An exposed isoleucine sits on a β-strand of the UPF0311 protein PP1Y_Mpl9376, from Sphingomonadaceae, amid glycines, serines and a few acidic residues. A 72-residue minibinder lays its second and third helices across this surface. All structures and binding outcomes here are a model's predictions, and none comes from an experiment.

Target sequence: MSQCQFPSLLTRPLFTMTVAVENMHEPGGPGGAGLRVANISGGSFTGDRLSGIILSGGIDWLTARGDGVTLLDARFVIQTDDGALIAMAFTGKRHGPADVMAALARGEKVDPAMYYLRIAPSFTTESRPYTWLNGVLAVGTGDRRPEGPVYQIHEIL

Starting binder: ESEAERLLKAALARGPNPQIEQLYATVLSLKGLFELKLRAAGSGGERRADRRREANFYRHALKIARRLIAAQ

Each variant is made from the best design so far, called the parent, and compared with it.

## Variant 1

Arg53→Ser shortens a helix 3 residue that lies against the target's Thr18 and forms a salt bridge with its Glu147. By the model, binding is about as likely as before, so the parent stays. Serine only grazes Thr18, and the binder's Asp50 ends up near the like-charged Glu147, suggesting that the bridge is dispensable.

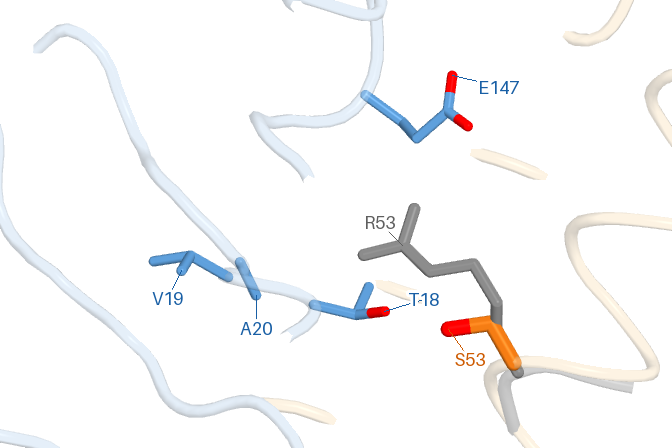
Arg53→Ser, with the old side chain gray, the new one orange, and target Thr18, Val19, Ala20 and Glu147 blue. Only one of the repeated predictions is pictured each time, with dashes for its possible hydrogen bonds; a bond that most other predictions lack is treated as absent in the text.

## Variant 2

Gln19→Arg + Ser29→Val alters helix 2, where the glutamine brushes target Gln79, Gly83 and Leu85, and the serine brushes target Ser41 and Ser56. The model finds this pair far less likely to bind and cannot place it reliably. Either the added charge or the lost hydroxyl could be responsible.

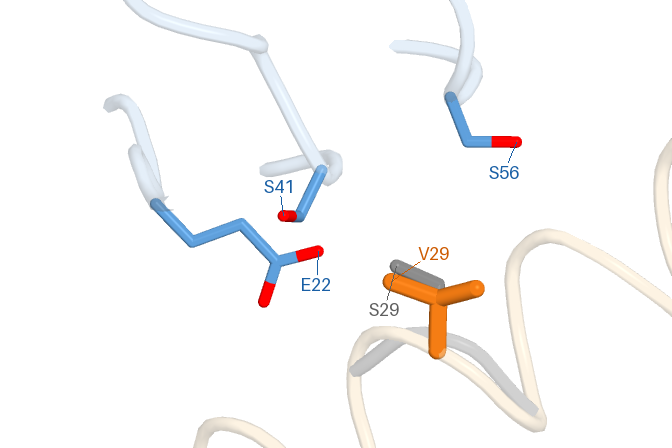
Ser29→Val overlaid on the parent's pose, near target Glu22, Ser41 and Ser56.

## Variant 3

Lys37→Trp + Arg67→Lys replaces a helix 2 lysine, hydrogen-bonded to the backbone of target Glu147, and a helix 3 arginine resting on target Asp82. Predicted binding becomes much less likely, with no dependable pose. Tryptophan may fit poorly against the target's loop, though neither change is tested alone.

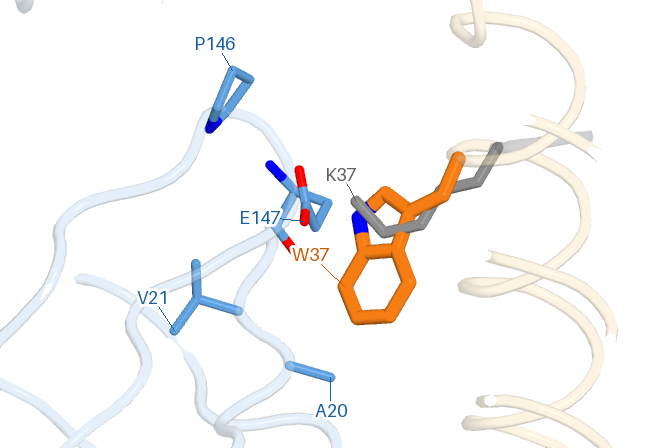
Lys37→Trp overlaid on the parent's pose, beside target Pro146 and Glu147.

## Variant 4

Leu33→Phe enlarges the helix 2 residue covering the target's Ala20. This variant is more likely to bind, by the model, and becomes the parent. The ring still covers Ala20, while binder Lys37 loses its hydrogen bond to the Glu147 backbone. Alanine's small side chain probably leaves room for a broader nonpolar partner.

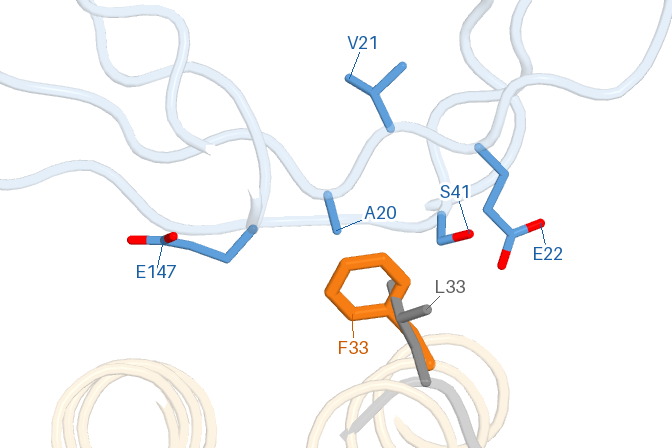
Leu33→Phe among target Ala20, Val21, Glu22, Ser41 and Glu147.

## Variant 5

Ile64→Thr puts a polar group where helix 3 nestles against target Ile53, Gln79, Thr80 and Asp81. The predicted chance of binding falls. Threonine keeps the Gln79 contact and hydrogen-bonds to the Thr80 backbone, but no longer packs against Ile53 or Asp81. The new bond apparently cannot repay the lost packing.

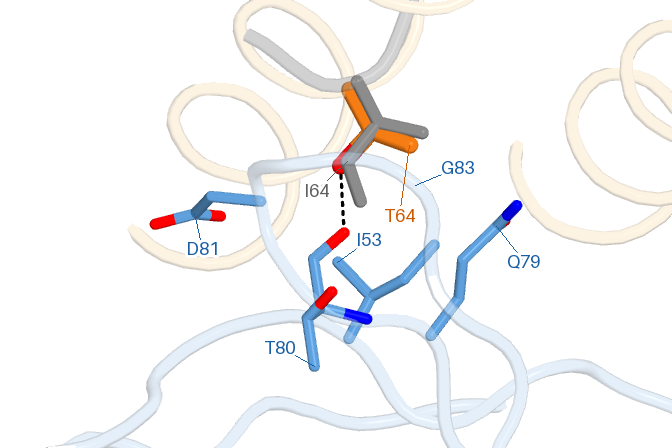
Ile64→Thr with target Ile53, Gln79, Thr80 and Asp81.

## Variant 6

Gln19→Phe + His60→Gln changes a glutamine that skims target Leu85 and a helix 3 histidine that lies along target Ser51, Gly52 and Ile53 while hydrogen-bonding to Asp81. Binding is far less likely in the model, and no clear pose emerges. Glutamine may be a poor substitute for a flat, polar ring, but the phenylalanine could also be at fault.

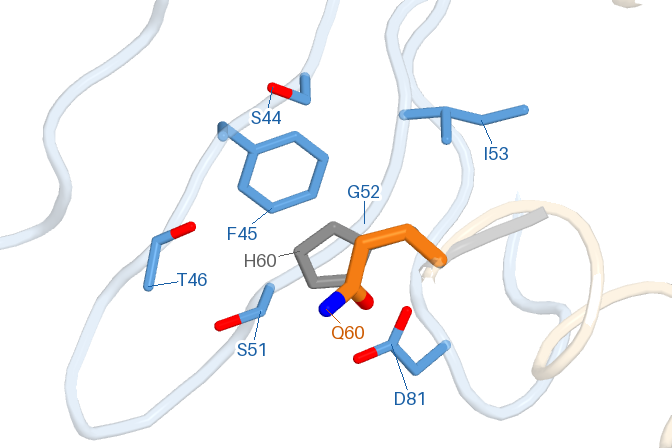
His60→Gln overlaid on the parent's pose, with target Ser51, Gly52, Ile53 and Asp81.

## Variant 7

Ala25→His + Ile64→Lys swaps a helix 2 alanine, just within reach of target Ser56, and the isoleucine that meets target Ile53. The model rates the result much less likely to bind and leaves its placement uncertain. Burying a charge against Ile53 is a plausible cost, although the histidine may contribute.

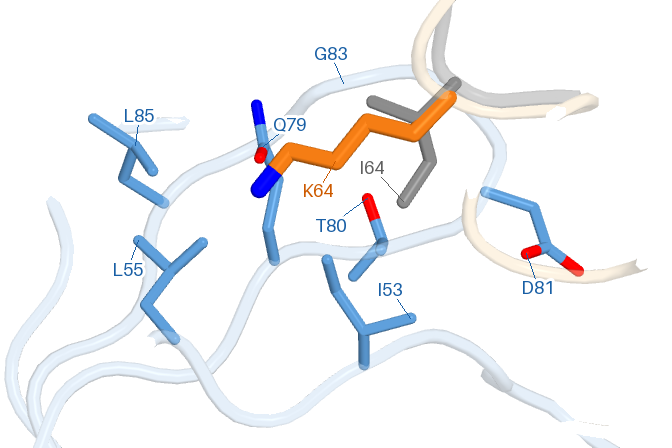
Ile64→Lys overlaid on the parent's pose, near target Ile53, Gln79, Thr80 and Asp81.

## Variant 8

In Thr26→Ser + Ala61→Trp, the helix 2 threonine touches target Leu55 and hydrogen-bonds to both backbone and side chain of Ser56, while the helix 3 alanine grazes target Ile53. The modelled likelihood of binding drops steeply, with no reliable pose. Tryptophan may crowd the interface, and serine gives up a methyl group that could help with packing.

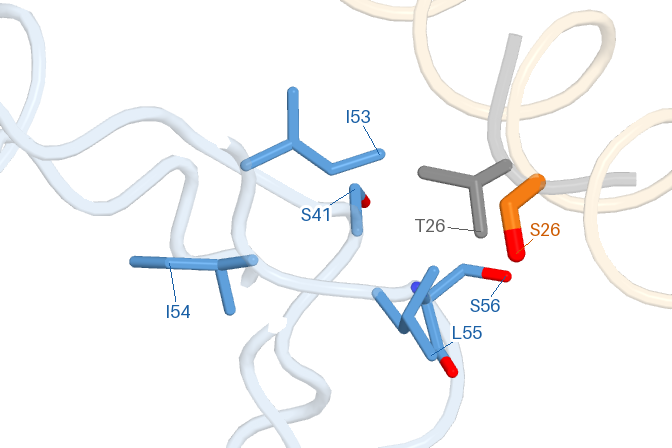
Thr26→Ser overlaid on the parent's pose, beside target Ile53, Leu55 and Ser56.

## Variant 9

Lys37→Val removes a side chain that, in this parent, runs along target Glu147 and hydrogen-bonds to the backbone of Pro146. This change alone makes binding far less likely by the model, which finds no convincing arrangement. Short, uncharged valine presumably cannot reach the acidic loop, and its branching suits a helix less well.

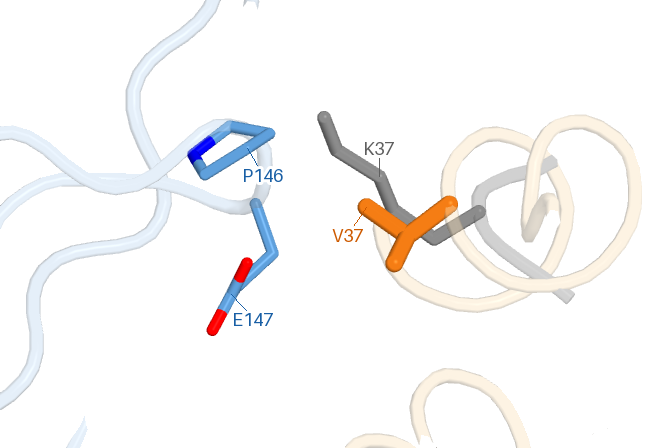
Lys37→Val overlaid on the parent's pose, by target Pro146 and Glu147.

## Variant 10

Phe33→Ser + Lys63→Tyr replaces the ring over target Ala20 and a helix 3 lysine salt-bridged to target Asp81. The variant is predicted to be far less likely to bind. Its pose is uncertain, but the loss of nonpolar cover, of the charge pair or of both could explain the drop.

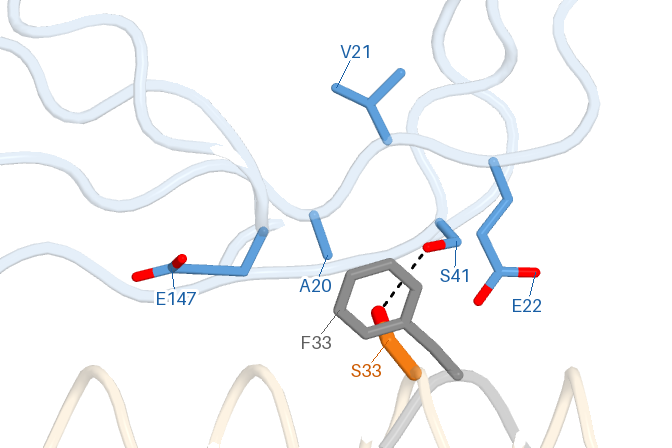
Phe33→Ser with target Ala20, Val21, Glu22, Ser41 and Glu147.

## Variant 11

Thr26→Phe + Lys37→His exchanges the helix 2 residues that hydrogen-bond to target Ser56 and Pro146. By the model, binding is much less likely, and there is no trustworthy complex to inspect. Phenylalanine lacks threonine's hydroxyl and histidine lacks lysine's reach, so both attachments may suffer.

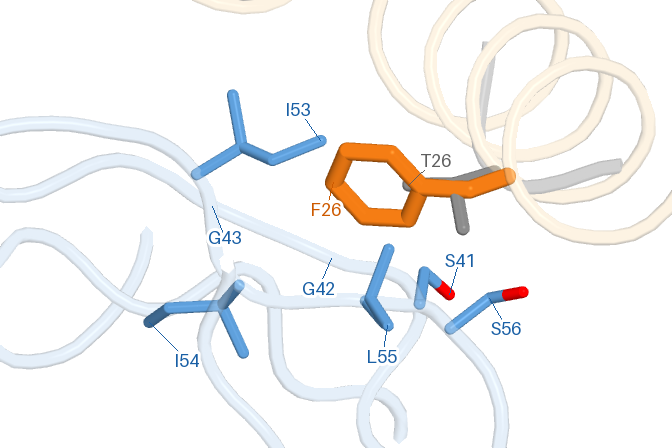
Thr26→Phe overlaid on the parent's pose, near target Ser41, Ile53, Leu55 and Ser56.

## Variant 12

Leu30→Met alters the helix 2 residue lying on target Ser41 and Gly42. The model judges this variant far more likely to bind, and it becomes the parent. Methionine keeps those contacts and also reaches target Ala20, while binder Arg53 gains hydrogen bonds to the backbones of target Val19 and Glu147. A flexible, unbranched chain probably settles more closely onto these small residues.

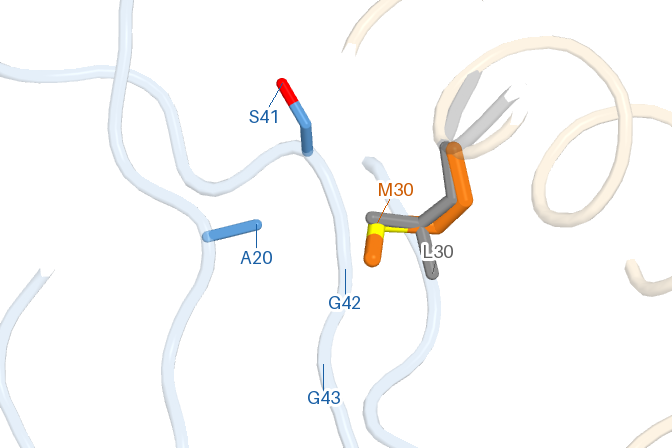
Leu30→Met against target Ala20, Ser41, Gly42 and Gly43.

## Variant 13

Arg53→His replaces the arginine that makes those backbone bonds and touches target Thr18. The predicted likelihood of binding hardly moves, and the parent is kept. Histidine retains only the Thr18 contact, while binder Phe33 now meets target Glu22. Once again, arginine's polar contacts look optional.

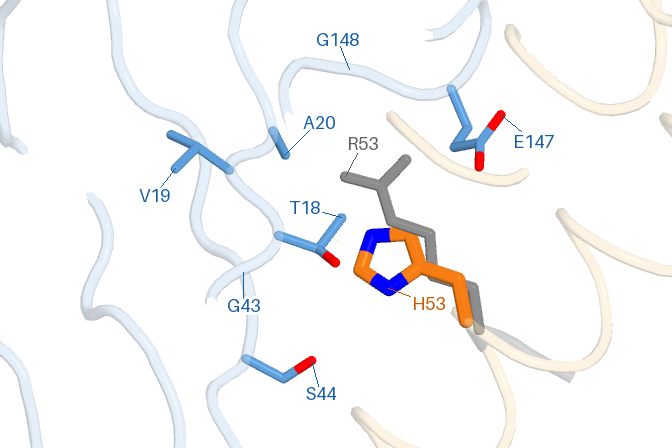
Arg53→His with target Thr18, Val19 and Glu147.

## Variant 14

Ala25→Arg + Leu36→Arg changes helix 2 residues in glancing contact with target Ser56 and Glu22, respectively. Binding is more likely by the model, so both are carried forward. Arg25 still only skims Ser56, but Arg36 forms a salt bridge with Glu22.

Elsewhere, binder Gln19 hydrogen-bonds to target Gln79, binder Phe33 meets Glu22, and binder Arg53 lets go of target Val19. The new charge pair is a reasonable explanation, though no variant isolates it.

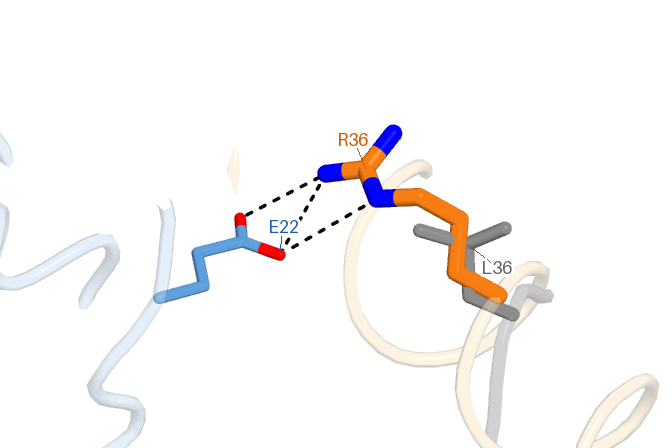
Leu36→Arg beside target Glu22.

## Variant 15

Gln22→Ser trims a helix 2 residue hydrogen-bonded to the backbone of target Ser56. The model sees about the same chance of binding, and glutamine stays. Serine merely brushes target Leu55, and the bond from binder Gln19 to target Gln79 disappears. Perhaps water replaces these hydrogen bonds at little cost.

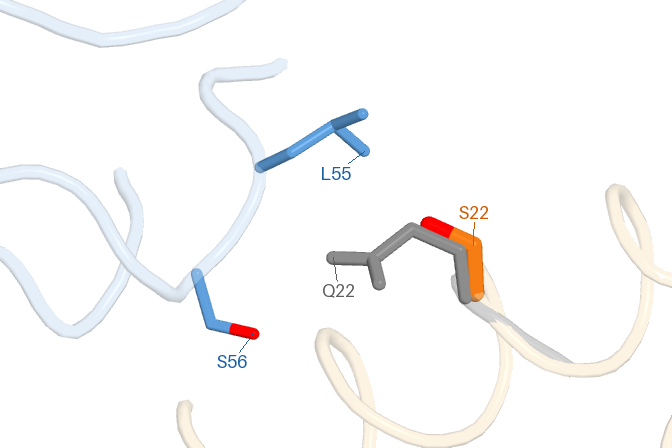
Gln22→Ser near target Leu55 and Ser56.

## Variant 16

Ala61→Glu adds length and charge where helix 3 lightly touches target Ile53. The variant is far less likely to bind, according to the model, which settles on no firm pose. The spot seems too tight or too nonpolar for glutamate, and crowding would also fit the earlier variant with tryptophan here.

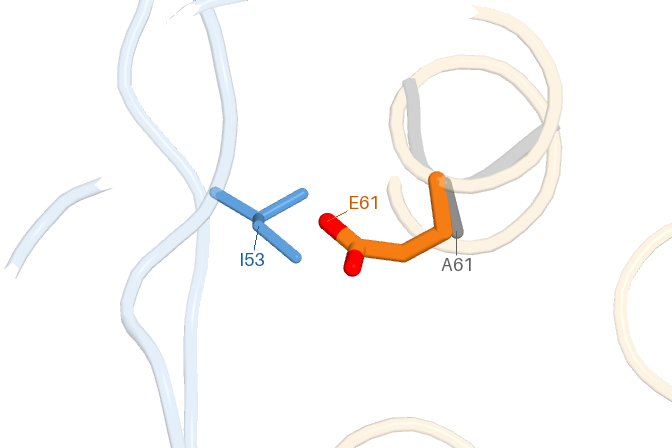
Ala61→Glu overlaid on the parent's pose, next to target Ile53.

## Variant 17

Phe57→Tyr + Arg67→Lys makes conservative swaps in helix 3, at residues resting on target Ile53 and Asp82, respectively. The predicted chance of binding falls sharply. Both contacts survive, tyrosine also reaches target Gly43, and binder Thr26 packs against target Ser56, while binder Gln19 loses its bond to target Gln79. These contacts do not explain so large a drop.

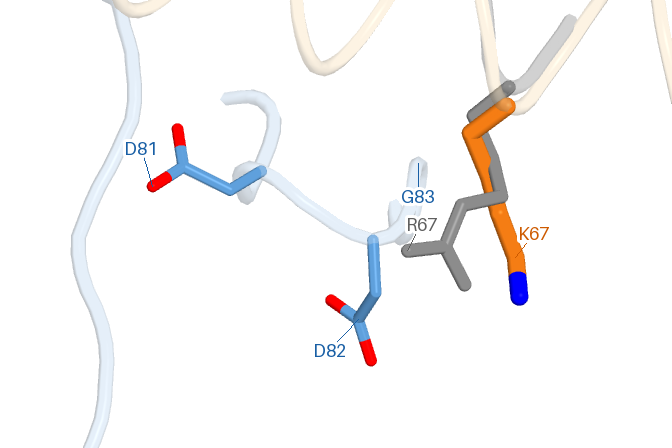
Arg67→Lys with target Asp81, Asp82 and Gly83.

## Variant 18

Asn56→Glu + Lys63→Arg changes a helix 3 asparagine hydrogen-bonded to target Ser44 and the lysine paired with target Asp81. In the model, this variant is about as likely to bind as the parent, which stays. Glutamate leans on Ser44 and hydrogen-bonds to target Thr46, while arginine preserves the salt bridge, in what looks like an even trade.

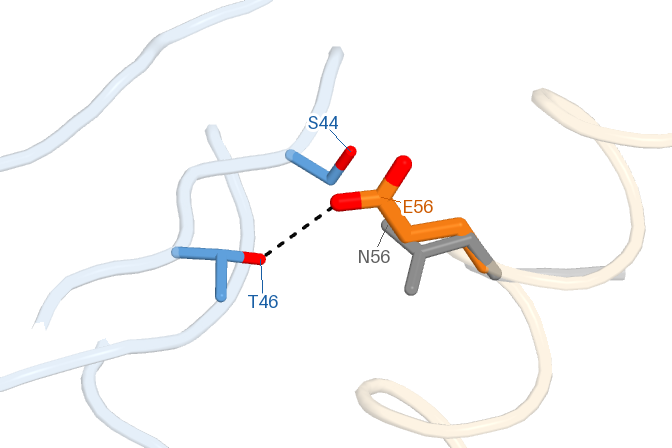
Asn56→Glu beside target Ser44 and Thr46.

## Variant 19

Lys63→Arg now comes alone, at the salt bridge to target Asp81. The modelled likelihood of binding is essentially unchanged, so lysine is retained. Arginine makes the same contacts, suggesting that either positive side chain serves.

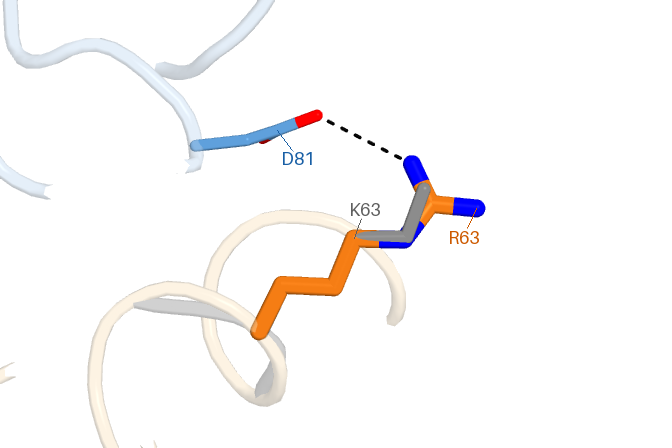
Lys63→Arg beside target Asp81.

## The final design

The best design is variant 14, which carries Ala25→Arg + Leu30→Met + Leu33→Phe + Leu36→Arg relative to the start. By the model, it is far more likely to bind than the starting binder, and its predicted interface is well defined.

Final binder: ESEAERLLKAALARGPNPQIEQLYRTVLSMKGFFERKLRAAGSGGERRADRRREANFYRHALKIARRLIAAQ

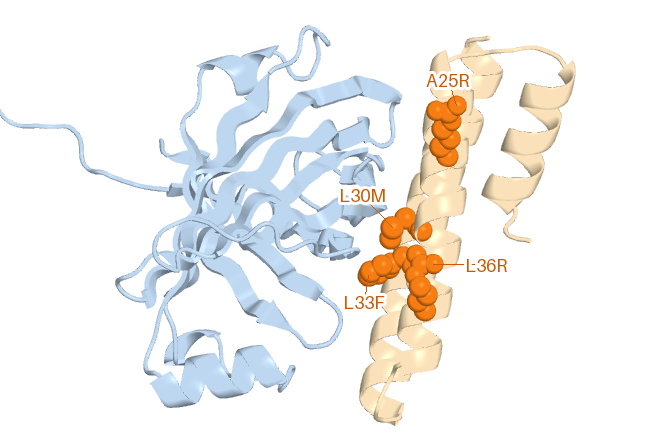
The final complex, with the target pale blue, the binder pale orange and the side chains that differ from the start as orange spheres.

## What this target wants

On helix 2, the predictions favor nonpolar cover for the target's small Ala20, Ser41 and Gly42, supplied by methionine at binder position 30 and phenylalanine at 33. They prefer lysine to valine at 37, beside the target's Pro146 and Glu147. Arginines at 25 and 36 help as a pair, with the latter meeting target Glu22.

On helix 3, they favor isoleucine at 64 and a small alanine at 61, both facing target Ile53. Lysine or arginine at 63 can pair with target Asp81. Binder Thr26, Phe57, His60 and Arg67 seem worth keeping, although each is replaced only alongside another change. Positions 22, 53 and 56 tolerate the substitutions tried.

The predictions argue most clearly against polar or charged replacements at binder positions 61 and 64, next to the target's exposed isoleucine, and against a short, branched residue in place of the binder's Lys37.